Target, the ATP synthase epsilon chain from Eubacteriales: MNMAELKSNQFNLVIISPERKFYNAPVERVTFRTTEGDLGVLKGHIPLTVGLSSGHCKIQIDANTTHIGVIHGGFAEIQPDQVTILVDAAEWPDEIDVERAKRRMRKAEEIISSPTSGDLAIKRARYSMLKQMARIEVSSMKEGSSYRGEFLADEES
Starting binder, an 81-residue minibinder: GLTPEEKEKIAKRKEALAVATRLIDALVEFINAPTPETEKALKERLEELEKASKKLDEEFKELMRKFLKSQRKTYEAYKNQ

Predicted complex (target, then binder):
Amino acid sequence: MNMAELKSNQFNLVIISPERKFYNAPVERVTFRTTEGDLGVLKGHIPLTVGLSSGHCKIQIDANTTHIGVIHGGFAEIQPDQVTILVDAAEWPDEIDVERAKRRMRKAEEIISSPTSGDLAIKRARYSMLKQMARIEVSSMKEGSSYRGEFLADEES
Amino acid sequence: GLTPEEKEKIAKRKEALAVATRLIDALVEFINAPTPETEKALKERLEELEKASKKLDEEFKELMRKFLKSQRKTYEAYKNQ
Repeated sequence: MNMAELKSNQFNLVIISPERKFYNAPVERVTFRTTEGDLGVLKGHIPLTVGLSSGHCKIQIDANTTHIGVIHGGFAEIQPDQVTILVDAAEWPDEIDVERAKRRMRKAEEIISSPTSGDLAIKRARYSMLKQMARIEVSSMKEGSSYRGEFLADEES
Repeated sequence: GLTPEEKEKIAKRKEALAVATRLIDALVEFINAPTPETEKALKERLEELEKASKKLDEEFKELMRKFLKSQRKTYEAYKNQ
């Protein structure tokens, strides 16, 4: 048996949004922001279901290759050999319109600071601010090569 | 652009995901404080997700079926403790 074809430290990672399959391949580690903080998952992690917040999602393929995206909301189903992440939205760095994210962040800030804003409007604005901050953070990390086309081309339906 | 059918499919998927997130919260609350009120809230979220899942396309319906099975298994484990 060839150890290089079946890395013993890998698990299957699937990240799906309502619009598309964002990622689908074996990895060594995935790290993402839960509602309780950051969580890093390796092969063999005990079964766990967690809710997600907005933040970067680091995908380590091997010791030399890491992809970074941003994910927003949803939940993760963690199993020892499989992690399935259903997200409200996900973006690669080159898909992020940074100037649009900055404009949305300013608009959210205006709503939060306005004396006439209701509680629901403020809650929605705070959520939007978290999303835009995560997008701006990921866009500034400037990691690696293009991730998008290569993985989607290898996906089975 | 997206067809009306694709927009509808995506909208239903988004609705089901929102319910699934509330279901997770309800299960955590039941585990932390197993009262008739937290159990009732959890059962309502389970039923709500079942109803939302019936409206999904087949791919997402299967994802939600697996998720629901996992959540029910966890509920039964803690209910029997």

The binder meets the target through its helices 1 and 3. On the target, strand residues I16, K21, T49, F75, E77 and L86 and loop residues P18 and E19 form the site. Binder I10, R13, K14 and L17 cover P18, and R13 also hydrogen-bonds P18's backbone. L17, A20, I24 and F67 pack on F75, while L63 packs on L86 and F60 on I16. Two salt bridges frame this greasy center: binder K14 with target E19, and binder E59 with target K21.

Both the structures and the verdicts on binding are computed, read from how well each predicted interface holds together; nothing here is measured. The starting design is the first baseline, and a variant replaces it only when the calculation prefers that variant.

Problem: What happens when L17->F in helix 1 is combined with F67->Y/S70->Y in helix 3?

Solution: This variant is strongly disfavored by the calculation, so the baseline stays. L17 packs on target P18, F75 and L86, F67 packs on F75 and E77, and S70 only grazes T49 and E77. The variant has no trustworthy predicted pose, so its new contacts can't be read, and nothing shows which mutation is responsible.

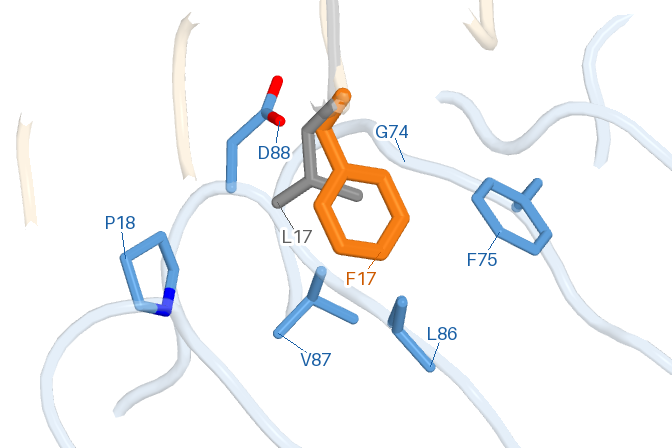
L17->F laid onto the baseline's pose, with the old side chain gray, the new one orange and target residues P18, G74, F75, L86, V87 and D88 blue. These views use one predicted model apiece and draw its polar contacts as dashes; some don't hold up in repeat predictions, and the text doesn't count them.

Problem: How does the baseline respond to L17->D/F60->Y/F67->M?

Solution: By the model, it becomes much less likely to bind, and the baseline is kept. L17 and F67 both pack on target F75, and F60 packs on I16. The prediction no longer settles on a reliable pose. A likely contributor is D17, which would put a negative charge against nonpolar F75 and L86, though the three mutations aren't separated.

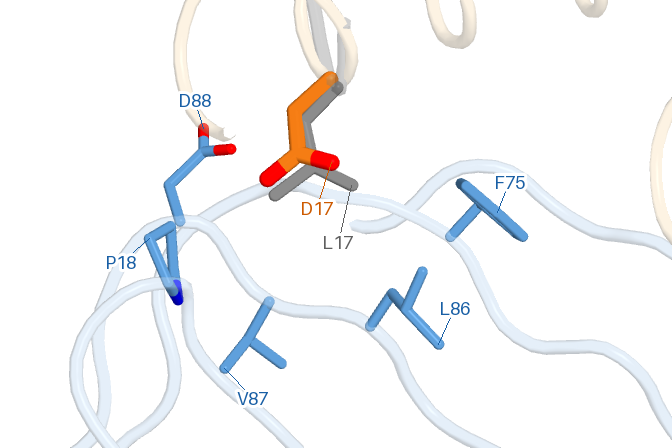
L17->D laid onto the baseline's pose, with target residues P18, F75, L86, V87 and D88.

Problem: Can polar positions on both helices change together, as T21->N/S70->Y/Q71->S?

Solution: The combination is expected to hurt badly, and the baseline doesn't change. The original side chains make only glancing contact: T21 with target G74, and S70 and Q71 with T49 and E77. The variant's pose is too uncertain to interpret. Serine is shorter than glutamine, which may leave position 71 short of T49, but the other two mutations could matter as much.

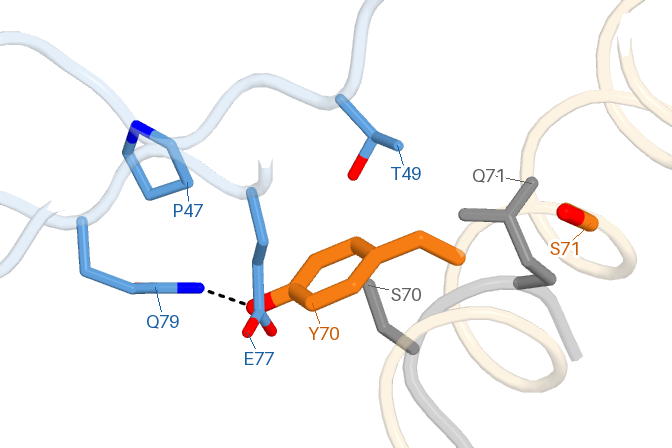
S70->Y and Q71->S, with target residues P47, T49, E77 and Q79.

Problem: What does the single mutation N32->D do near the end of helix 1?

Solution: It is disfavored by the calculation, and the baseline remains. Neither N32 nor D32 makes a steady contact with the target. The mutation adds a negative charge, but the contacts don't explain why that should matter.

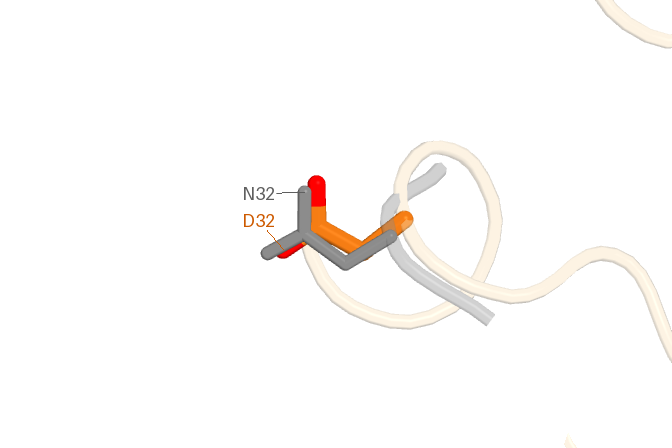
N32->D, with no target residue close enough to be drawn.

Problem: What does L2->Y do in the loop before helix 1?

Solution: The variant is more likely to bind, by the model, and becomes the new baseline, carrying Y2 forward. L2 has no steady contact, whereas Y2 packs on target E19. The larger aromatic side chain probably gives this otherwise idle position something to do at the edge of the site.

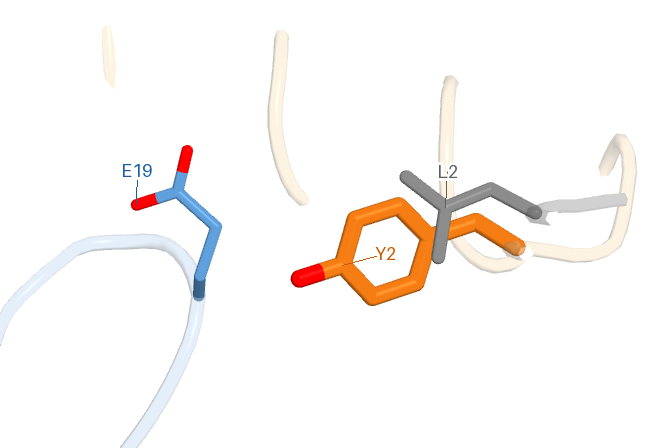
L2->Y, with target residue E19.

Problem: What follows from T21->V/R45->L/F67->A, spread over all three helices?

Solution: The calculation favors this variant, and all three mutations join the baseline. V21 packs on target G74, which T21 only grazes. L45, like R45, touches nothing steadily. F67 packs on T49 and F75, while the smaller A67 keeps only F75. Alanine may leave room for its neighbors, since L68 now packs on F75 and Q71 on T49. In exchange, A20 loses F75 and F60 loses I16 and L86. The gain belongs to the set, not to any one mutation.

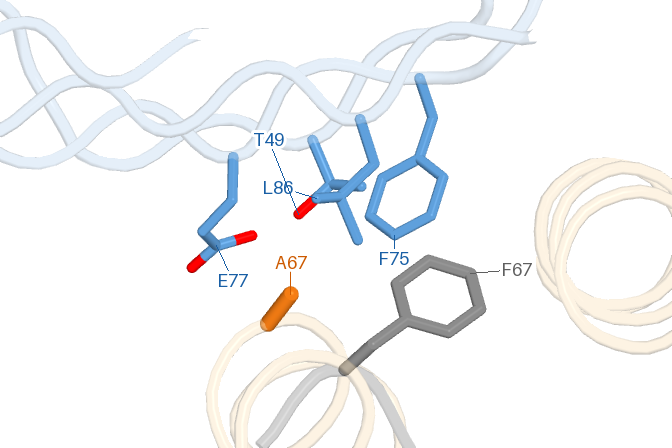
F67->A, with target residues T49, F75, E77 and L86.

Problem: How does the new baseline take K14->Y/F60->S/Q71->L?

Solution: Poorly: the variant is much less likely to bind, by the model, and is set aside. In the baseline, K14 packs on target P18, F60 lightly touches I16, S17 and P18, and Q71 both packs on T49 and hydrogen-bonds to it. No dependable pose survives. Leucine's nonpolar side chain can't replace Q71's hydrogen bond, which may be part of the cost.

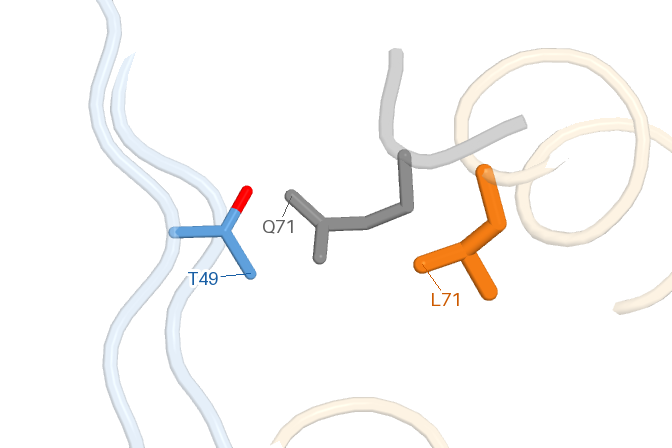
Q71->L laid onto the baseline's pose, with target residue T49.

Problem: Do A16->V/T38->S/L56->T, in helix 1, helix 2 and a loop, alter the prediction?

Solution: They are neither favored nor disfavored by the calculation, and the baseline stands. None of the three positions steadily contacts the target before or after. M64 newly packs on target F75, without a visible benefit. The near-neutral result fits mutations made away from the interface.

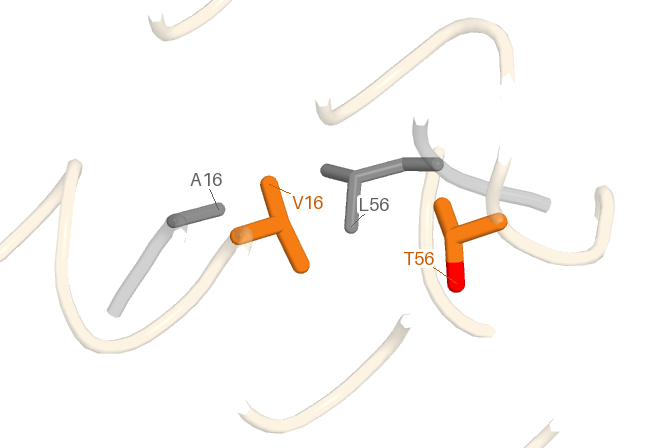
A16->V and L56->T, with no target residue close enough to be drawn.

Problem: What if R13->L/L17->M/Q71->M all go in together?

Solution: The change is expected to hurt severely, so the baseline is retained. R13 packs on target P18 and hydrogen-bonds its backbone, L17 packs on F75, L86, V87 and D88, and Q71 holds T49. The variant's pose can't be trusted. L13 has no polar group with which to keep the bond to P18, a plausible part of the loss, though the mutations aren't tested apart.

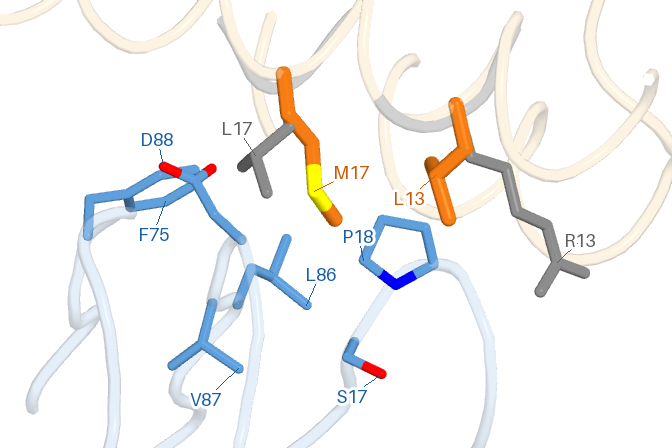
R13->L and L17->M laid onto the baseline's pose, with target residues S17, P18, F75, L86, V87 and D88.

Problem: How does E59->H in helix 3 fare on its own?

Solution: This single mutation is strongly disfavored by the calculation, and E59 stays in the baseline. E59 forms a salt bridge with target K21. H59 instead packs on target L152, D154 and E156, and Y2's hydrogen bond to E19 disappears too. The likeliest reason is the lost negative charge opposite K21.

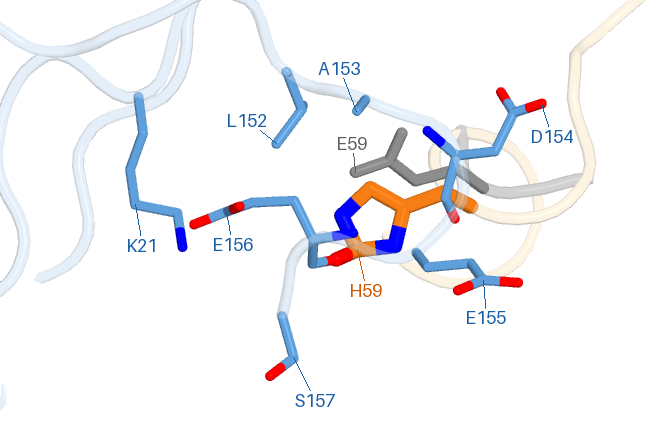
E59->H, with target residues K21, L152, A153, D154, E155, E156 and S157.

Problem: Is there a benefit in Y2->E/I24->M/Q71->T?

Solution: The variant is less likely to bind, by the model, and the baseline holds. Y2's packing and hydrogen bond to target E19 vanish with E2, perhaps because two negative charges repel. M24 still packs on T49 and F75, as I24 does, but T71 loses Q71's hold on T49. A new salt bridge from K14 to E19, and new packing by A20 on F75 and F60 on I16, don't make up the difference.

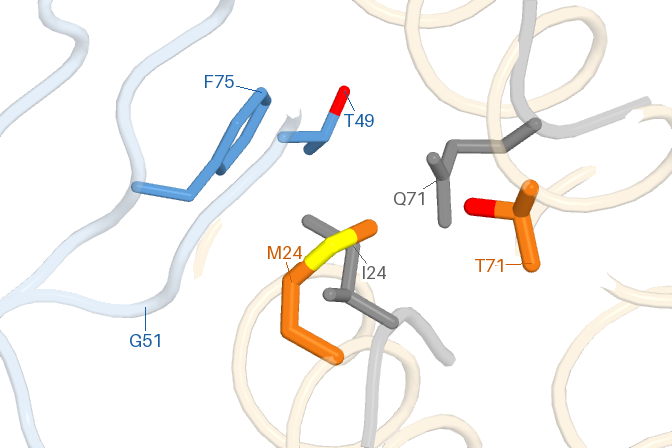
I24->M and Q71->T, with target residues T49, G51 and F75.

Problem: What do Y2->H/I24->V/S70->R do as a set?

Solution: The model sees almost no difference, so the baseline is unchanged. H2 loses Y2's contacts with target E19, while V24 keeps I24's packing on T49 and F75. S70 hydrogen-bonds to E77; R70 forms a salt bridge with E77, hydrogen-bonds to T49 and packs on P47 and L48. R70's positive charge suits E77, and its gains may offset the loss at position 2.

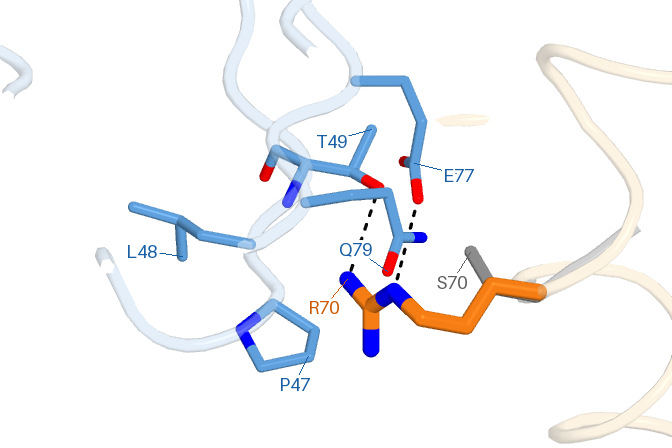
S70->R, with target residues P47, L48, T49, E77 and Q79.

Problem: Where does Y2->F/A11->E/Q71->M leave the design?

Solution: Roughly level with the baseline, which therefore stays. F2 still packs on target E19 but lacks Y2's hydrogen bond, as expected without the hydroxyl. E11, like A11, makes no steady contact. M71 packs on T49 without Q71's hydrogen bond. A20 gains F75 and F60 gains I16 and L86, while L68 loses F75 and S70 loses its bond to E77.

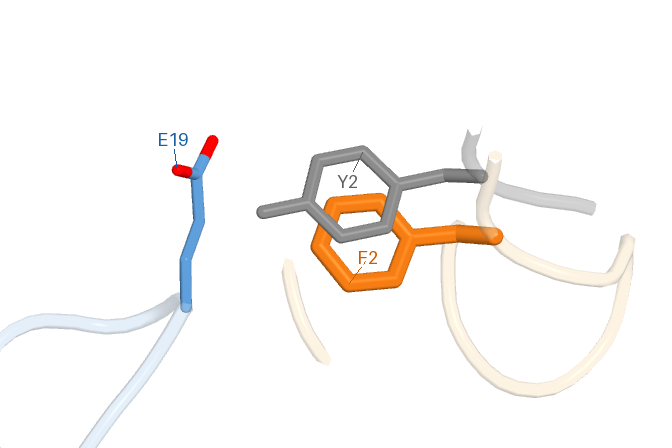
Y2->F, with target residue E19.

Problem: What is the effect of E29->V/Q71->M/T74->I?

Solution: It is expected to hurt badly, and the baseline is kept. Position 29 touches nothing steadily either way. M71 packs on target T49 but loses Q71's hydrogen bond, and I74 only grazes T49. Y2 lets go of E19 and L68 of F75, although A20 gains F75, I24 gains V50 and F60 gains I16. The contacts don't account for so large a drop.

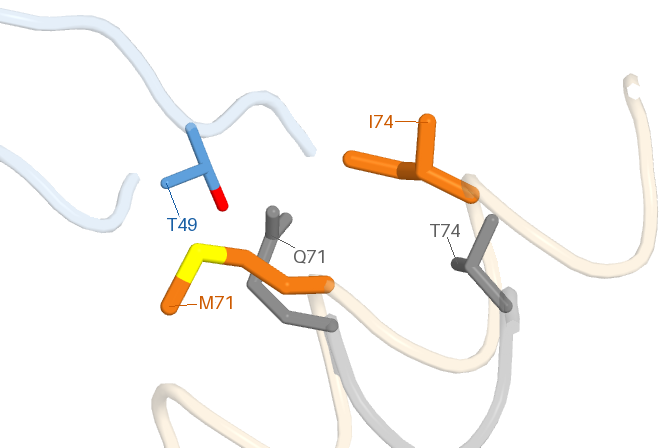
Q71->M and T74->I, with target residue T49.

Problem: What does L56->T do when made alone?

Solution: It is disfavored by the calculation, leaving L56 in the baseline. Neither side chain steadily contacts the target, so the interface offers no explanation. The same mutation sits in the near-neutral set with A16->V/T38->S, so its effect is uncertain.

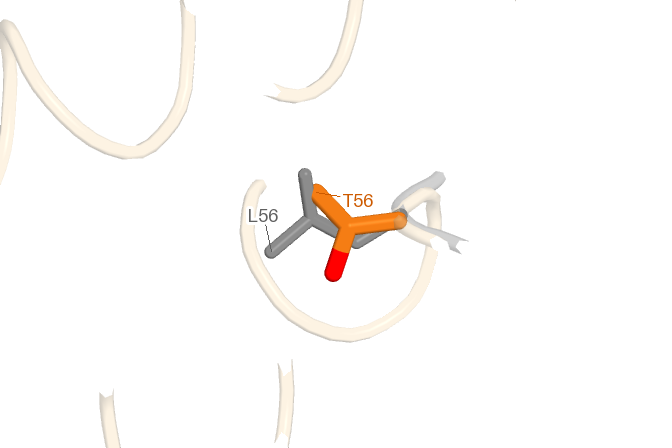
L56->T, with no target residue close enough to be drawn.

Problem: Does N32->D behave differently on this baseline than on the starting design?

Solution: Here it makes little difference by the model, and the baseline is unchanged. Position 32 still has no steady contact with the target. On the starting design the same mutation is disfavored, so its effect appears to depend on the rest of the sequence, or to be too small to judge reliably.

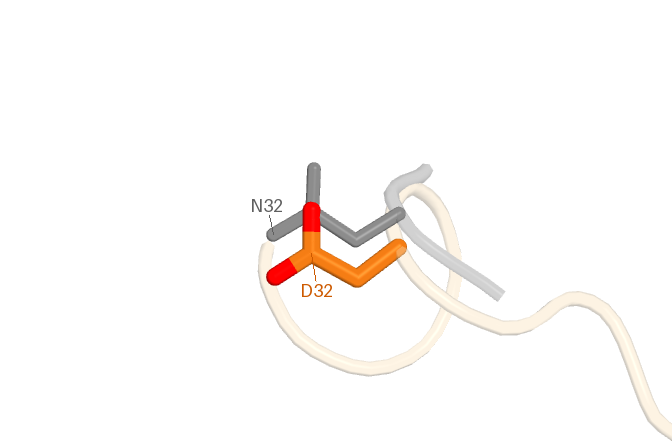
N32->D on the current baseline, with no target residue close enough to be drawn.

Problem: What do K14->R/V28->E/F60->Y bring?

Solution: The variant is favored by the calculation and becomes the baseline, with all three mutations carried forward. K14 packs on target P18; R14 keeps that contact, forms salt bridges with E19 and D88, and hydrogen-bonds D88's backbone. Y60 packs on I16, which F60 barely meets, and position 28 has no steady contact either way. R14's positive charge suits its acidic neighbors, but the set can't show how much it contributes.

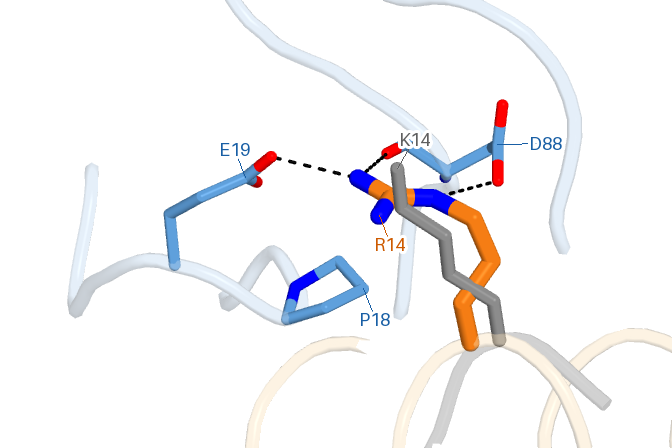
K14->R, with target residues P18, E19 and D88.

Problem: How does this baseline respond to G1->E/Y2->H/L17->Y?

Solution: It is neither helped nor hurt noticeably in the prediction, and it stays in place. E1 gains no steady contact, and H2 loses Y2's packing on target E19. L17 packs on G74, F75, L86, V87 and D88. Y17 gives up F75 but hydrogen-bonds the backbones of G74 and D88, so its polar hydroxyl may compensate for some lost packing.

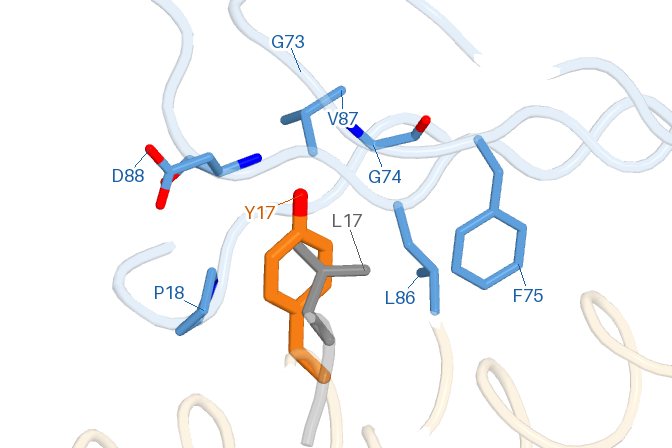
L17->Y, with target residues P18, G73, G74, F75, L86, V87 and D88.

Problem: What happens with V21->T/I24->A/E59->N?

Solution: The variant is less likely to bind, by the model, so the baseline survives. T21 still packs on target G74. A24 only grazes T49, where I24 packs on both T49 and F75. N59 loses the salt bridge with K21 and barely reaches E155. Contacts from L17 to G74, Y60 to I16 and S70 to T49 also go. Uncharged asparagine can't pair with K21 as glutamate does, a probable part of the loss.

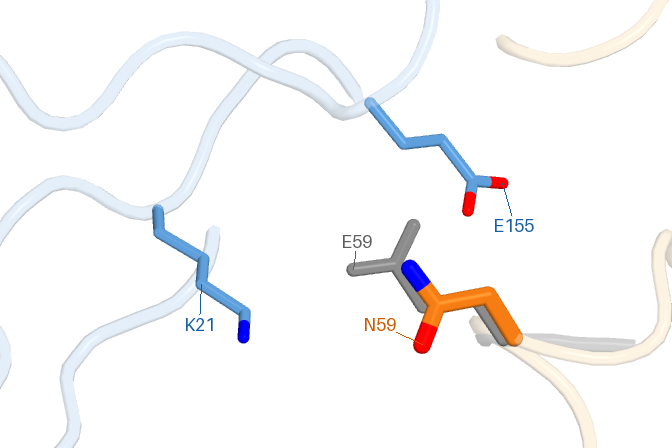
E59->N, with target residues K21 and E155.

The overall best is the baseline carrying L2->Y, K14->R, T21->V, V28->E, R45->L, F60->Y and F67->A. The calculation favors it by a wide margin over the starting design and predicts its interface with confidence.

Final design: GYTPEEKEKIAKRREALAVAVRLIDALEEFINAPTPETEKALKELLEELEKASKKLDEEYKELMRKALKSQRKTYEAYKNQ

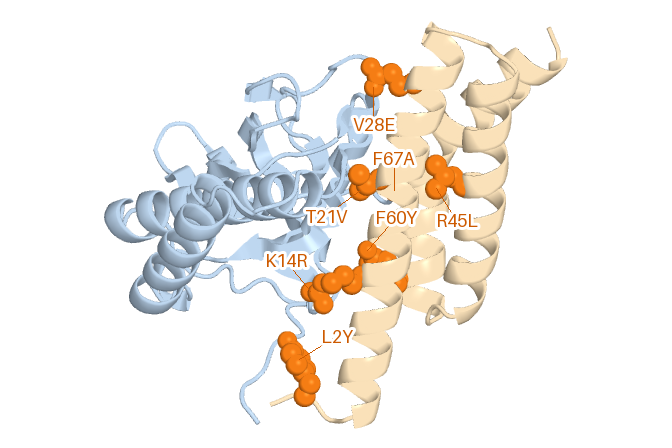
The whole final complex, with the target pale blue, the binder pale orange and the side chains that differ from the start shown as orange spheres.

What does this target want from a binder? The predictions favor a nonpolar center on helices 1 and 3, ringed by well-placed charges. Around target F75 and L86, binder L17, I24, M64, A67 and L68 supply the packing. Position 17 is sensitive: phenylalanine, aspartate and methionine all appear in strongly disfavored sets, yet tyrosine comes out level in a later one. At position 24, valine and methionine keep the packing that alanine mostly loses. Small A67 belongs to a favored set, while tyrosine and methionine there appear only in failed ones.

Charge gives the clearest lesson. A negative side chain at position 59 suits target K21: histidine alone is strongly disfavored, and asparagine belongs to a disfavored set. A positive side chain at position 14 suits E19 and D88, and R13 suits P18's backbone, though neither is tested alone. Near E19, an aromatic residue at position 2 looks useful and glutamate looks unwise, while histidine is tolerated in two mixed sets.

At position 71, glutamine both packs on T49 and hydrogen-bonds to it. Its replacements mostly appear in disfavored sets, but methionine once comes out level, so the preference is moderate. Position 70 accepts serine or arginine, while tyrosine occurs only in failed sets. Away from the interface, as at positions 32 and 56, the predictions shift without a visible cause and deserve little weight.